# Side-chain changes at a nanobody interface with a BON domain

The site on this bacterial BON domain-containing protein sets tyrosines and aliphatic helical side chains beside loops bearing arginine and serine. A binder has to cover the nonpolar surface while accommodating the polar groups around it. Here a 120-residue nanobody is changed stepwise, and each candidate is compared with the parent sequence, the best design up to that point. All structures, gains, losses and neutral effects are computed rather than measured.

Target sequence: MYTAALAAPVEARNSSVPADEDLENLQIRLEAVLGSYVREIRLLRRQDGLVLQGRARSFYAKQLAQTVLRRLCEAPVIANEIEVH

Starting nanobody: QVQLQESGGGLVQPGGSLRLSCAASGLTSSDYAMSWYRQAPGKERELVATTYTVGGLTQYADSVKGRFTISRDNAKNTVSLQMNSLKPEDTAVYYCNLGIFSYDEDEQYWGQGTQVTVSS

Structure prediction before any mutation:
């Protein structure tokens, strides 16, 4: 499946990354799936991809969050900044 | 206490197949990941495949993608790794790992390993 075709034409050169409205919807979906495992989930949009933030107690929860995000969105995840404590 | 038991390793010719199994006992959490790792002599242990109880999500190392399939039997707390099109570089001890990923628990458990040897 080719996701670049989902990007808006004018923003397309930079826009494998979701627009702000789509990013908010994506964050809601992440919270619905991950809220028991990762706290304080935040998605940050950057020019070349997404940054994932939050707090988790385990490495597997951190990796699960990234795996879920990649299933929901084909934009690159350029950093996983979830803190494991 | 969670305990993991691997089985299914052995000697196989290149191009052959093996199926590894890992059974978990003593598990009380429903939010966990089960993984296969492998370690060849003189090399670092590497992740091969992971499956999560959430969403049936799976991950694979690039070197095994398309050849290996991880699957889970929820009723038995058992994970399997179907290994097809085996190559000599797949030779390693394969370890089962179980990790709790709920916010309230952060435990990992390891099996004792099972040897896989791919050789003419």
């Amino acid at each position: 499946m080719y996701t670049a075709a989902l990007a808006a034409p004018v923003e397309a050169r930079n826009s494998s990354v979701p627009a702000d409205e789509d990013l908010e919807n994506l964050q809601i979906r992440l919270e619905a799936v991950l809220g028991s495992y990762v706290r304080e989930i935040r998605l940050l949009r950057r020019q070349d991809g997404l940054v994932l933030q939050g707090r988790a107690r385990s490495f597997y929860a951190k990796q699960l969050a990234q795996t879920v995000l990649r299933r929901l969105c084909e934009a690159p995840v350029i950093a996983n900044e979830i803190e494991v404590h | 206490q969670v305990q993991l038991q691997e089985s299914g390793g052995g000697l196989v010719q290149p191009g052959g197949s093996l199926r590894l199994s890992c059974a978990a006992s003593g598990l009380t959490s429903s939010d966990y990941a089960m993984s296969w790792y492998r370690q060849a002599p003189g090399k670092e242990r590497e992740l091969v495949a992971t499956t999560y109880t959430v969403g049936g999500l799976t991950q694979y190392a690039d070197s095994v993608k398309g050849r290996f399939t991880i699957s889970r039997d929820n009723a038995k707390n058992t994970v399997s790794l179907q290994m097809n099109s085996l190559k000599p570089e797949d030779t390693a001890v394969y370890y089962c790992n179980l990790g709790i990923f709920s916010y309230d628990e952060d435990e990992q458990y390891w099996g004792q390993g099972t040897q896989v040897t791919v050789s003419s």

Numbering is sequential along each chain and follows no antibody scheme. Changes always refer to the binder, and target residues are labelled as such.

## CDR3, CDR2 and the target tyrosines

The first candidate is F101Y+Y103T. F101 lies against target Y37, Y60, A61 and L64, while Y103 makes a backbone hydrogen bond with target S36 and contacts target Y37, R39, A56 and R57. The pair is predicted to be binding-neutral, so the parent sequence stays. Y101 keeps the same partners, but T103 only grazes target R57 and S58. New contacts from binder Y52, V54 and S102 may offset the losses.

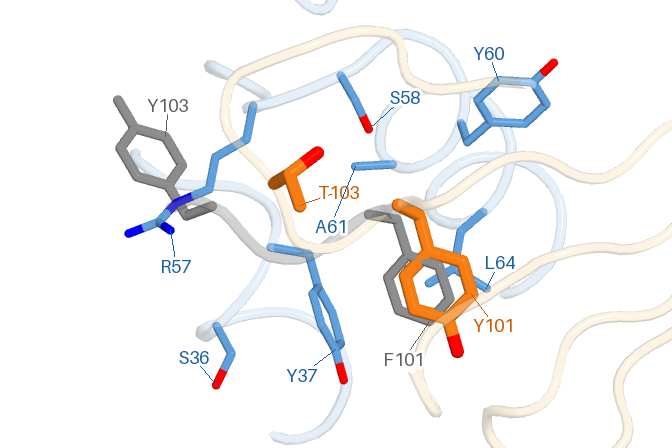
F101Y+Y103T near target S36, Y37, R57, Y60 and L64, with old side chains gray, new ones orange and target residues blue. In every panel, a dashed line is a polar contact in that particular model; the discussion ignores those that don't recur across predictions.

I100N+F101L replaces the same phenylalanine along with I100, whose backbone hydrogen-bonds to target S58. In silico, this should raise affinity, and it becomes the parent sequence. L101 still reaches target Y37, Y60 and L64, while N100 only brushes target S58. Leucine may fit this hydrophobic patch more easily, though neither change is tested alone.

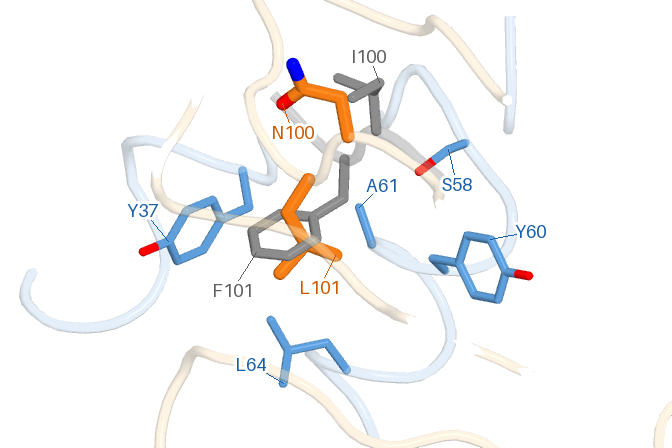
I100N+F101L with target Y37, S58, Y60, A61 and L64.

Y52F+D106S alters a ring resting on target Y60 and L64 and an aspartate salt-bridged to target R57. The computed verdict is a gain, and both changes are carried forward. F52 contacts target Q63 and L64, and S106 stays against target R57 without the ion pair. Removing a hydroxyl may suit the largely nonpolar helix face, but the two contributions cannot be separated.

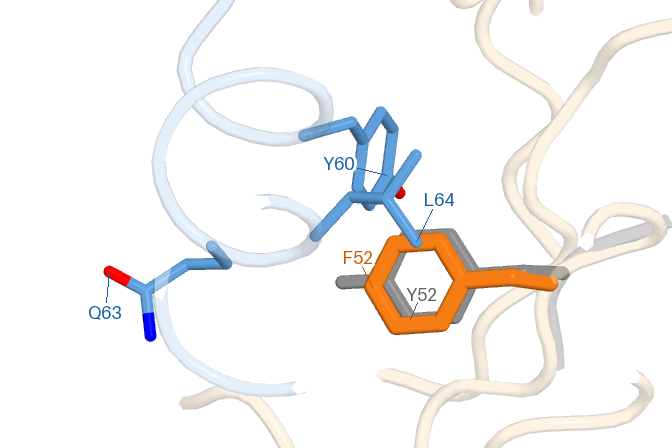
Y52F with target Y60, Q63 and L64.

## CDR1 and the neighbouring loops

D31N changes a residue that both hydrogen-bonds to and leans on target Y37. The variant is predicted to bind less tightly than the parent sequence and is dropped. N31 remains in contact but loses the hydrogen bond in this model, perhaps because an amide is a weaker acceptor than a carboxylate.

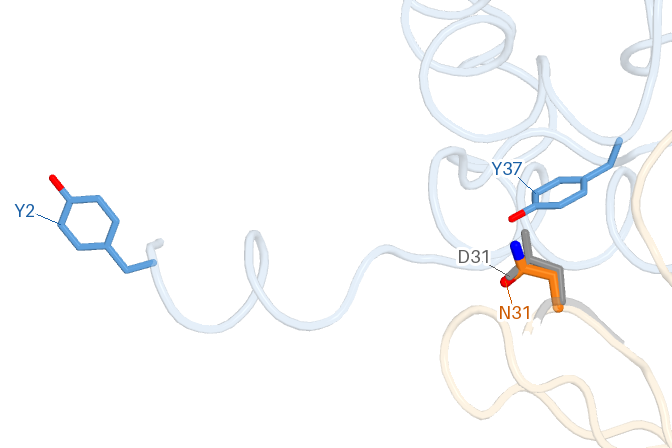
D31N with target Y2 and Y37.

In N97W+S102V, the original asparagine contacts and hydrogen-bonds to target Y60, and the serine skims target S36 and Y37. The pair is a large predicted loss for binding and is discarded. No reliable pose emerges. Tryptophan may be too bulky beside target Y60, although valine could contribute.

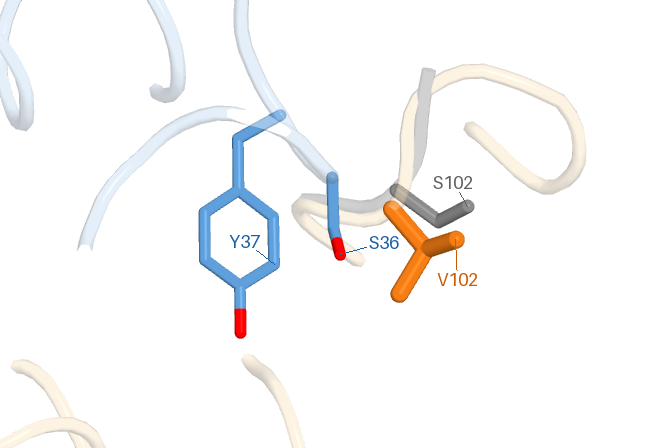
S102V with target S36 and Y37.

S30R+A33S changes a serine with no stable target contact and an alanine that sits against target Y60. Modelling suggests much lower affinity, so the parent sequence stands. R30 finds no steady partner, S33 still touches target Y60, and binder S35 loses its hydrogen bond to that residue. A hydroxyl at position 33 may be unwelcome by the ring, but the contacts do little to explain so large a drop.

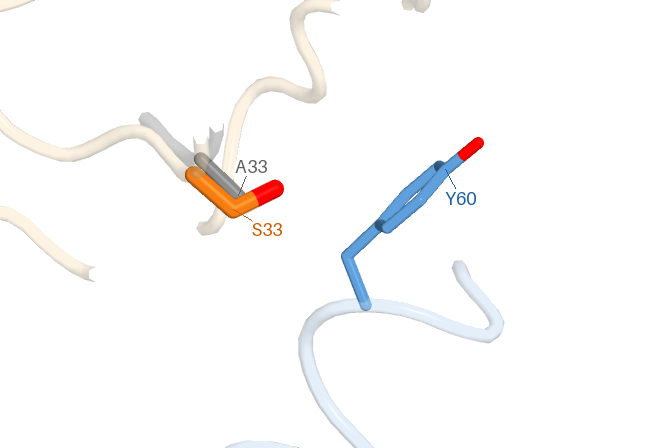
A33S with target Y60.

S30R+S35D+G55S+L57D again replaces the noncontacting S30. S35 hydrogen-bonds to target Y60, G55 lies at the fringe of target R71, and L57 covers target T67, V68 and R71. The calculation indicates a large loss, and none of the changes is kept. The binder cannot be placed with confidence. Carboxylates against an aromatic ring and a partly nonpolar helix would be costly to desolvate, which is one plausible cause.

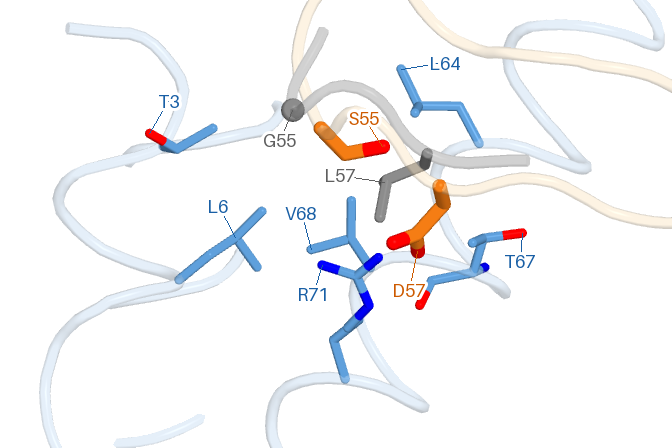
G55S and L57D, laid onto the earlier design's pose, with target L64, T67, V68 and R71.

A33D+S102N revisits the alanine on target Y60 and the serine at the edge of target S36 and Y37. This candidate is expected to bind far less tightly and is set aside. Its pose is uncertain. Both polar replacements of A33 accompany large predicted losses, suggesting a preference for a nonpolar group, although each comes with a second change.

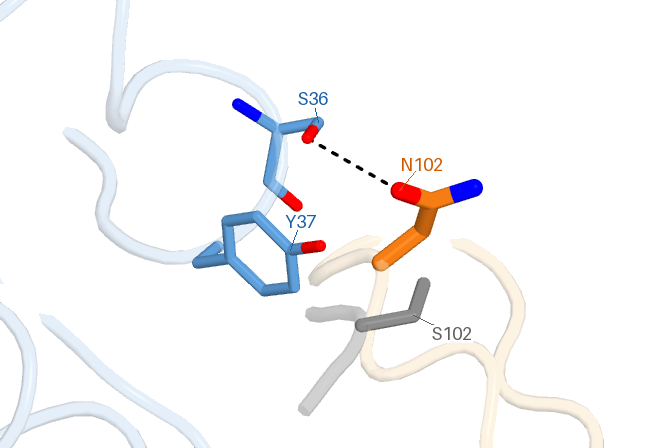
S102N with target S36 and Y37.

## The surroundings of target Y60

F52Y+N97K+G99L+Y103N spans much of the site. F52 contacts target Q63 and L64, N97 hydrogen-bonds to target Y60, G99 just reaches that ring, and Y103 lies along the target loops around Y37 and R57. The set is a large computed loss and is not retained. With no dependable pose, the cause is unclear, though lysine and leucine could crowd target Y60.

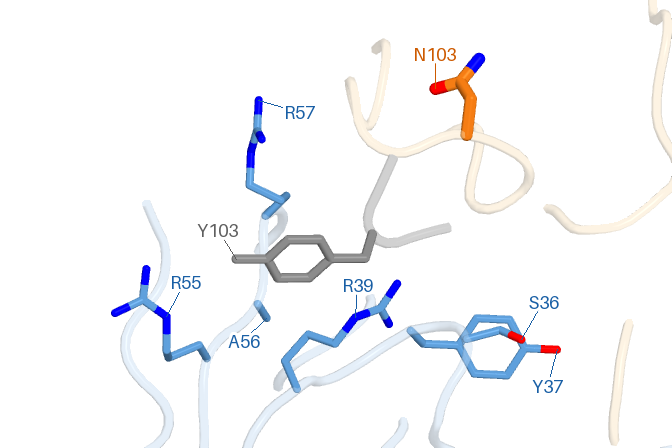
Y103N, laid onto the earlier design's pose, with target S36, Y37, R39, R55, A56 and R57.

S35A removes the hydroxyl of a serine that contacts and hydrogen-bonds to target Y60. In silico, it should raise affinity, and it enters the parent sequence. A35 keeps the contact, while the binder's own framework Y37 now hydrogen-bonds to target Y60. Binder F52 also reaches that ring, and T50 meets target Q63. The smaller side chain probably lets target Y60 settle more snugly with a different polar partner.

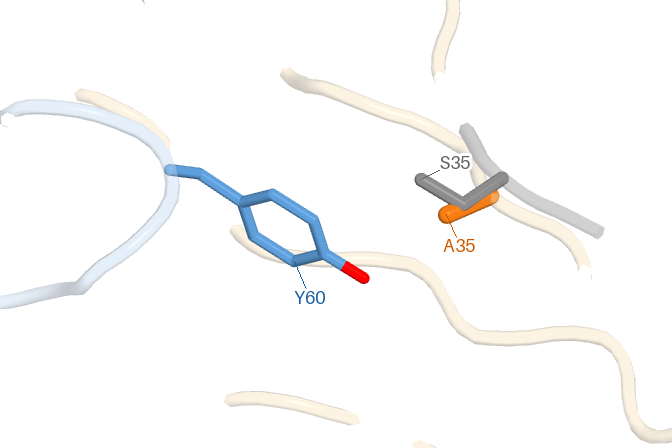
S35A with target Y60.

A35V+Q108R enlarges two side chains that touch target Y60. The modelled result is a large loss, leaving the parent sequence unchanged. Both new residues still meet the ring, but binder T50 and F52 no longer do. Added bulk may displace it, and arginine also brings positive charge toward an arginine-rich site.

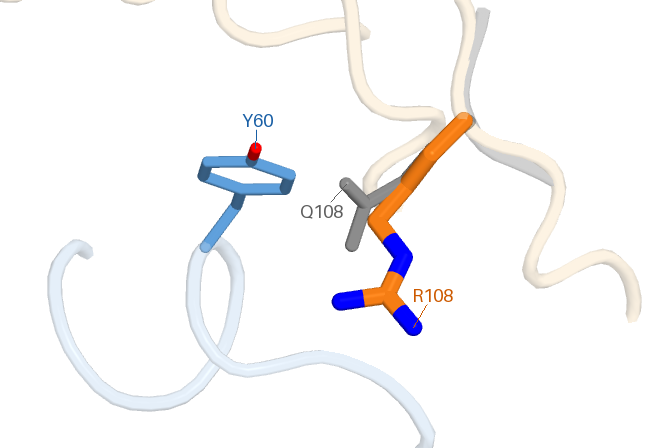
Q108R with target Y60.

## CDR3 across the target loops

L101Y+Y103A changes the leucine bridging target Y37, Y60 and L64 and the tyrosine spread over target Y37, R39 and R55 to R57. The complex is predicted to be much weaker, and the candidate is dropped. Y101 contacts only target S58 and Y60. A103 keeps the backbone bond to target S36 but loses target R55 to R57. Since F101Y+Y103T is neutral in an earlier background, the penalty probably depends on this combination and its context.

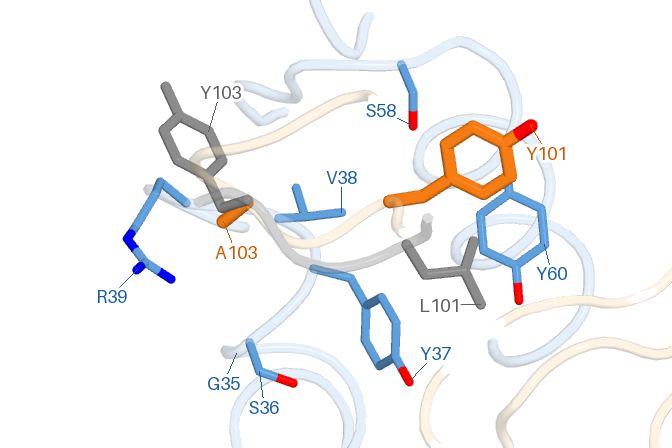
L101Y+Y103A with target S36, Y37, V38, R39, S58 and Y60.

L101T+S106L replaces the same bridging leucine and the serine next to target R57. The pair is a large predicted loss and goes no further. L106 still touches target R57, but T101 falls short of target L64, and binder Y37 and Q108 lose their interactions with target Y60. Threonine may be too short and polar to span the patch.

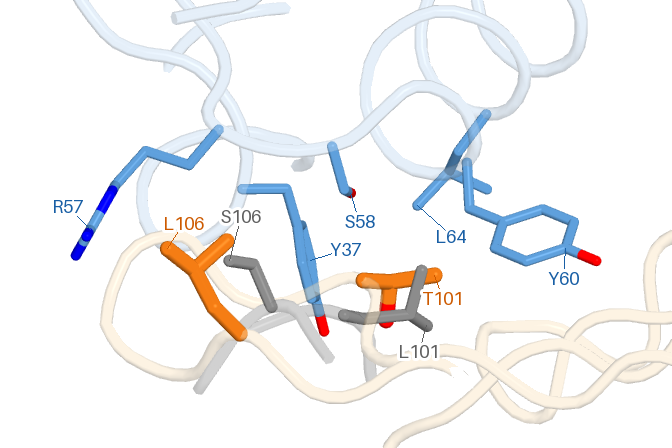
L101T+S106L, with the old binder laid onto the new pose, near target Y37, R57, Y60 and L64.

Q59W+Y103Q alters a glutamine hydrogen-bonded to target Q63 and T67, together with the tyrosine covering the target loops. Computed affinity falls sharply, so the parent sequence is retained. No trustworthy pose is found. Tryptophan is unlikely to reproduce the glutamine's bonds, and position 103 loses its ring, so either change may matter.

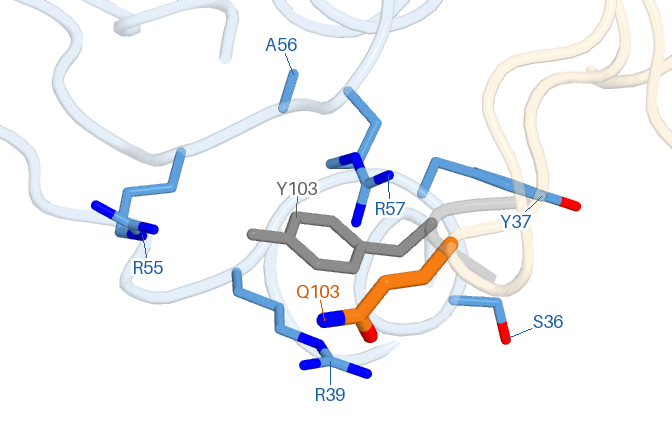
Y103Q, laid onto the earlier design's pose, with target S36, Y37, R39, R55, A56 and R57.

## The rim and the helix face

In S29F+D31N+G55L+S102D, S29 has no steady partner and D31 hydrogen-bonds to target Y37. G55 is marginally in contact with target R71, as is S102 with target S36 and Y37. The predicted verdict is a gain, and all four changes are carried forward. N31 keeps the hydrogen bond here, unlike in the single change, so its behaviour appears to depend on context. F29 makes no stable contact, L55 grazes target V68 and R71, and D102 remains peripheral. Extra negative charge near the target's arginines might help, but the contacts do not explain the gain.

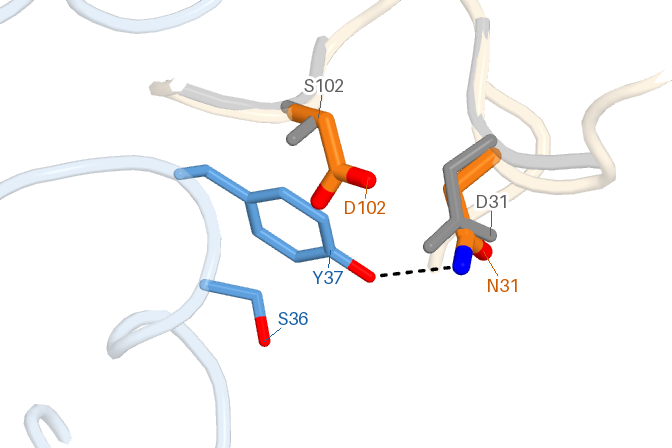
D31N and S102D with target S36 and Y37.

F52G removes the ring that lies against target Y60, Q63 and L64. The variant is expected to bind far less tightly and is discarded. The pose shifts: the backbones of binder G52 and V54 hydrogen-bond to target Y60, while N31 loses target Y37 and A35 loses target Y60. This single change suggests that the ring holds the binder in register on the helix.

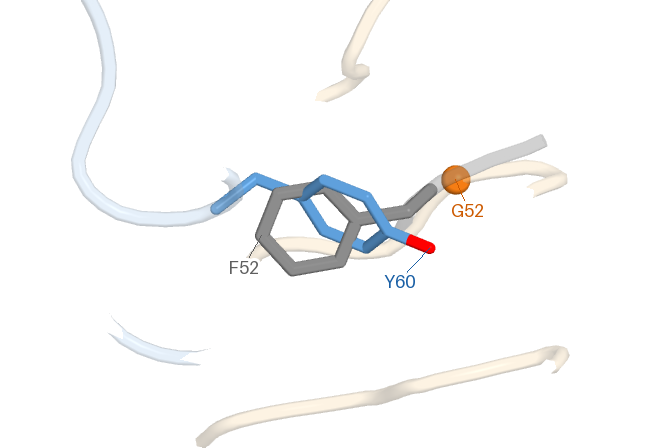
F52G, with the old binder laid onto the new pose, beside target Y60.

## What the target asks of a binder

The best design carries S29F+D31N+S35A+Y52F+G55L+I100N+F101L+S102D+D106S. Its predicted binding is far better than that of the start, and its modelled interface is confident.

Final nanobody: QVQLQESGGGLVQPGGSLRLSCAASGLTFSNYAMAWYRQAPGKERELVATTFTVLGLTQYADSVKGRFTISRDNAKNTVSLQMNSLKPEDTAVYYCNLGNLDYDESEQYWGQGTQVTVSS

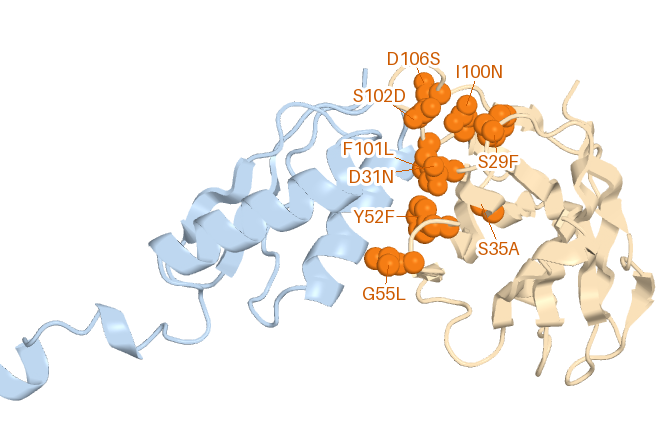
The final complex, with the target pale blue, the binder pale orange and side chains that differ from the start as orange spheres.

The predictions favor a close fit around target Y60. The binder supplies small nonpolar side chains at 33 and 35, hydrogen bonds from framework Y37 and N97, and flanking contacts from T50 and Q108. An aromatic ring at 52 and a sizeable hydrophobic residue at 101 link target Y60 to L64, and V54 and L57 extend the nonpolar cover.

At the edges, the preferred model has hydrogen bonds from binder position 31 to target Y37 and from Q59 to target T67. Binder Y103 covers the target loops, although one candidate tolerates threonine there. Binder D104 forms a salt bridge with target R39, while an ion pair with target R57 appears dispensable.

The clearest thing to avoid is stripping the ring from position 52. On the weaker evidence of combined changes, the predictions also disfavor bulk or charge close to target Y60, polar residues at 33 and 57, a short polar residue at 101, and tryptophan at 59.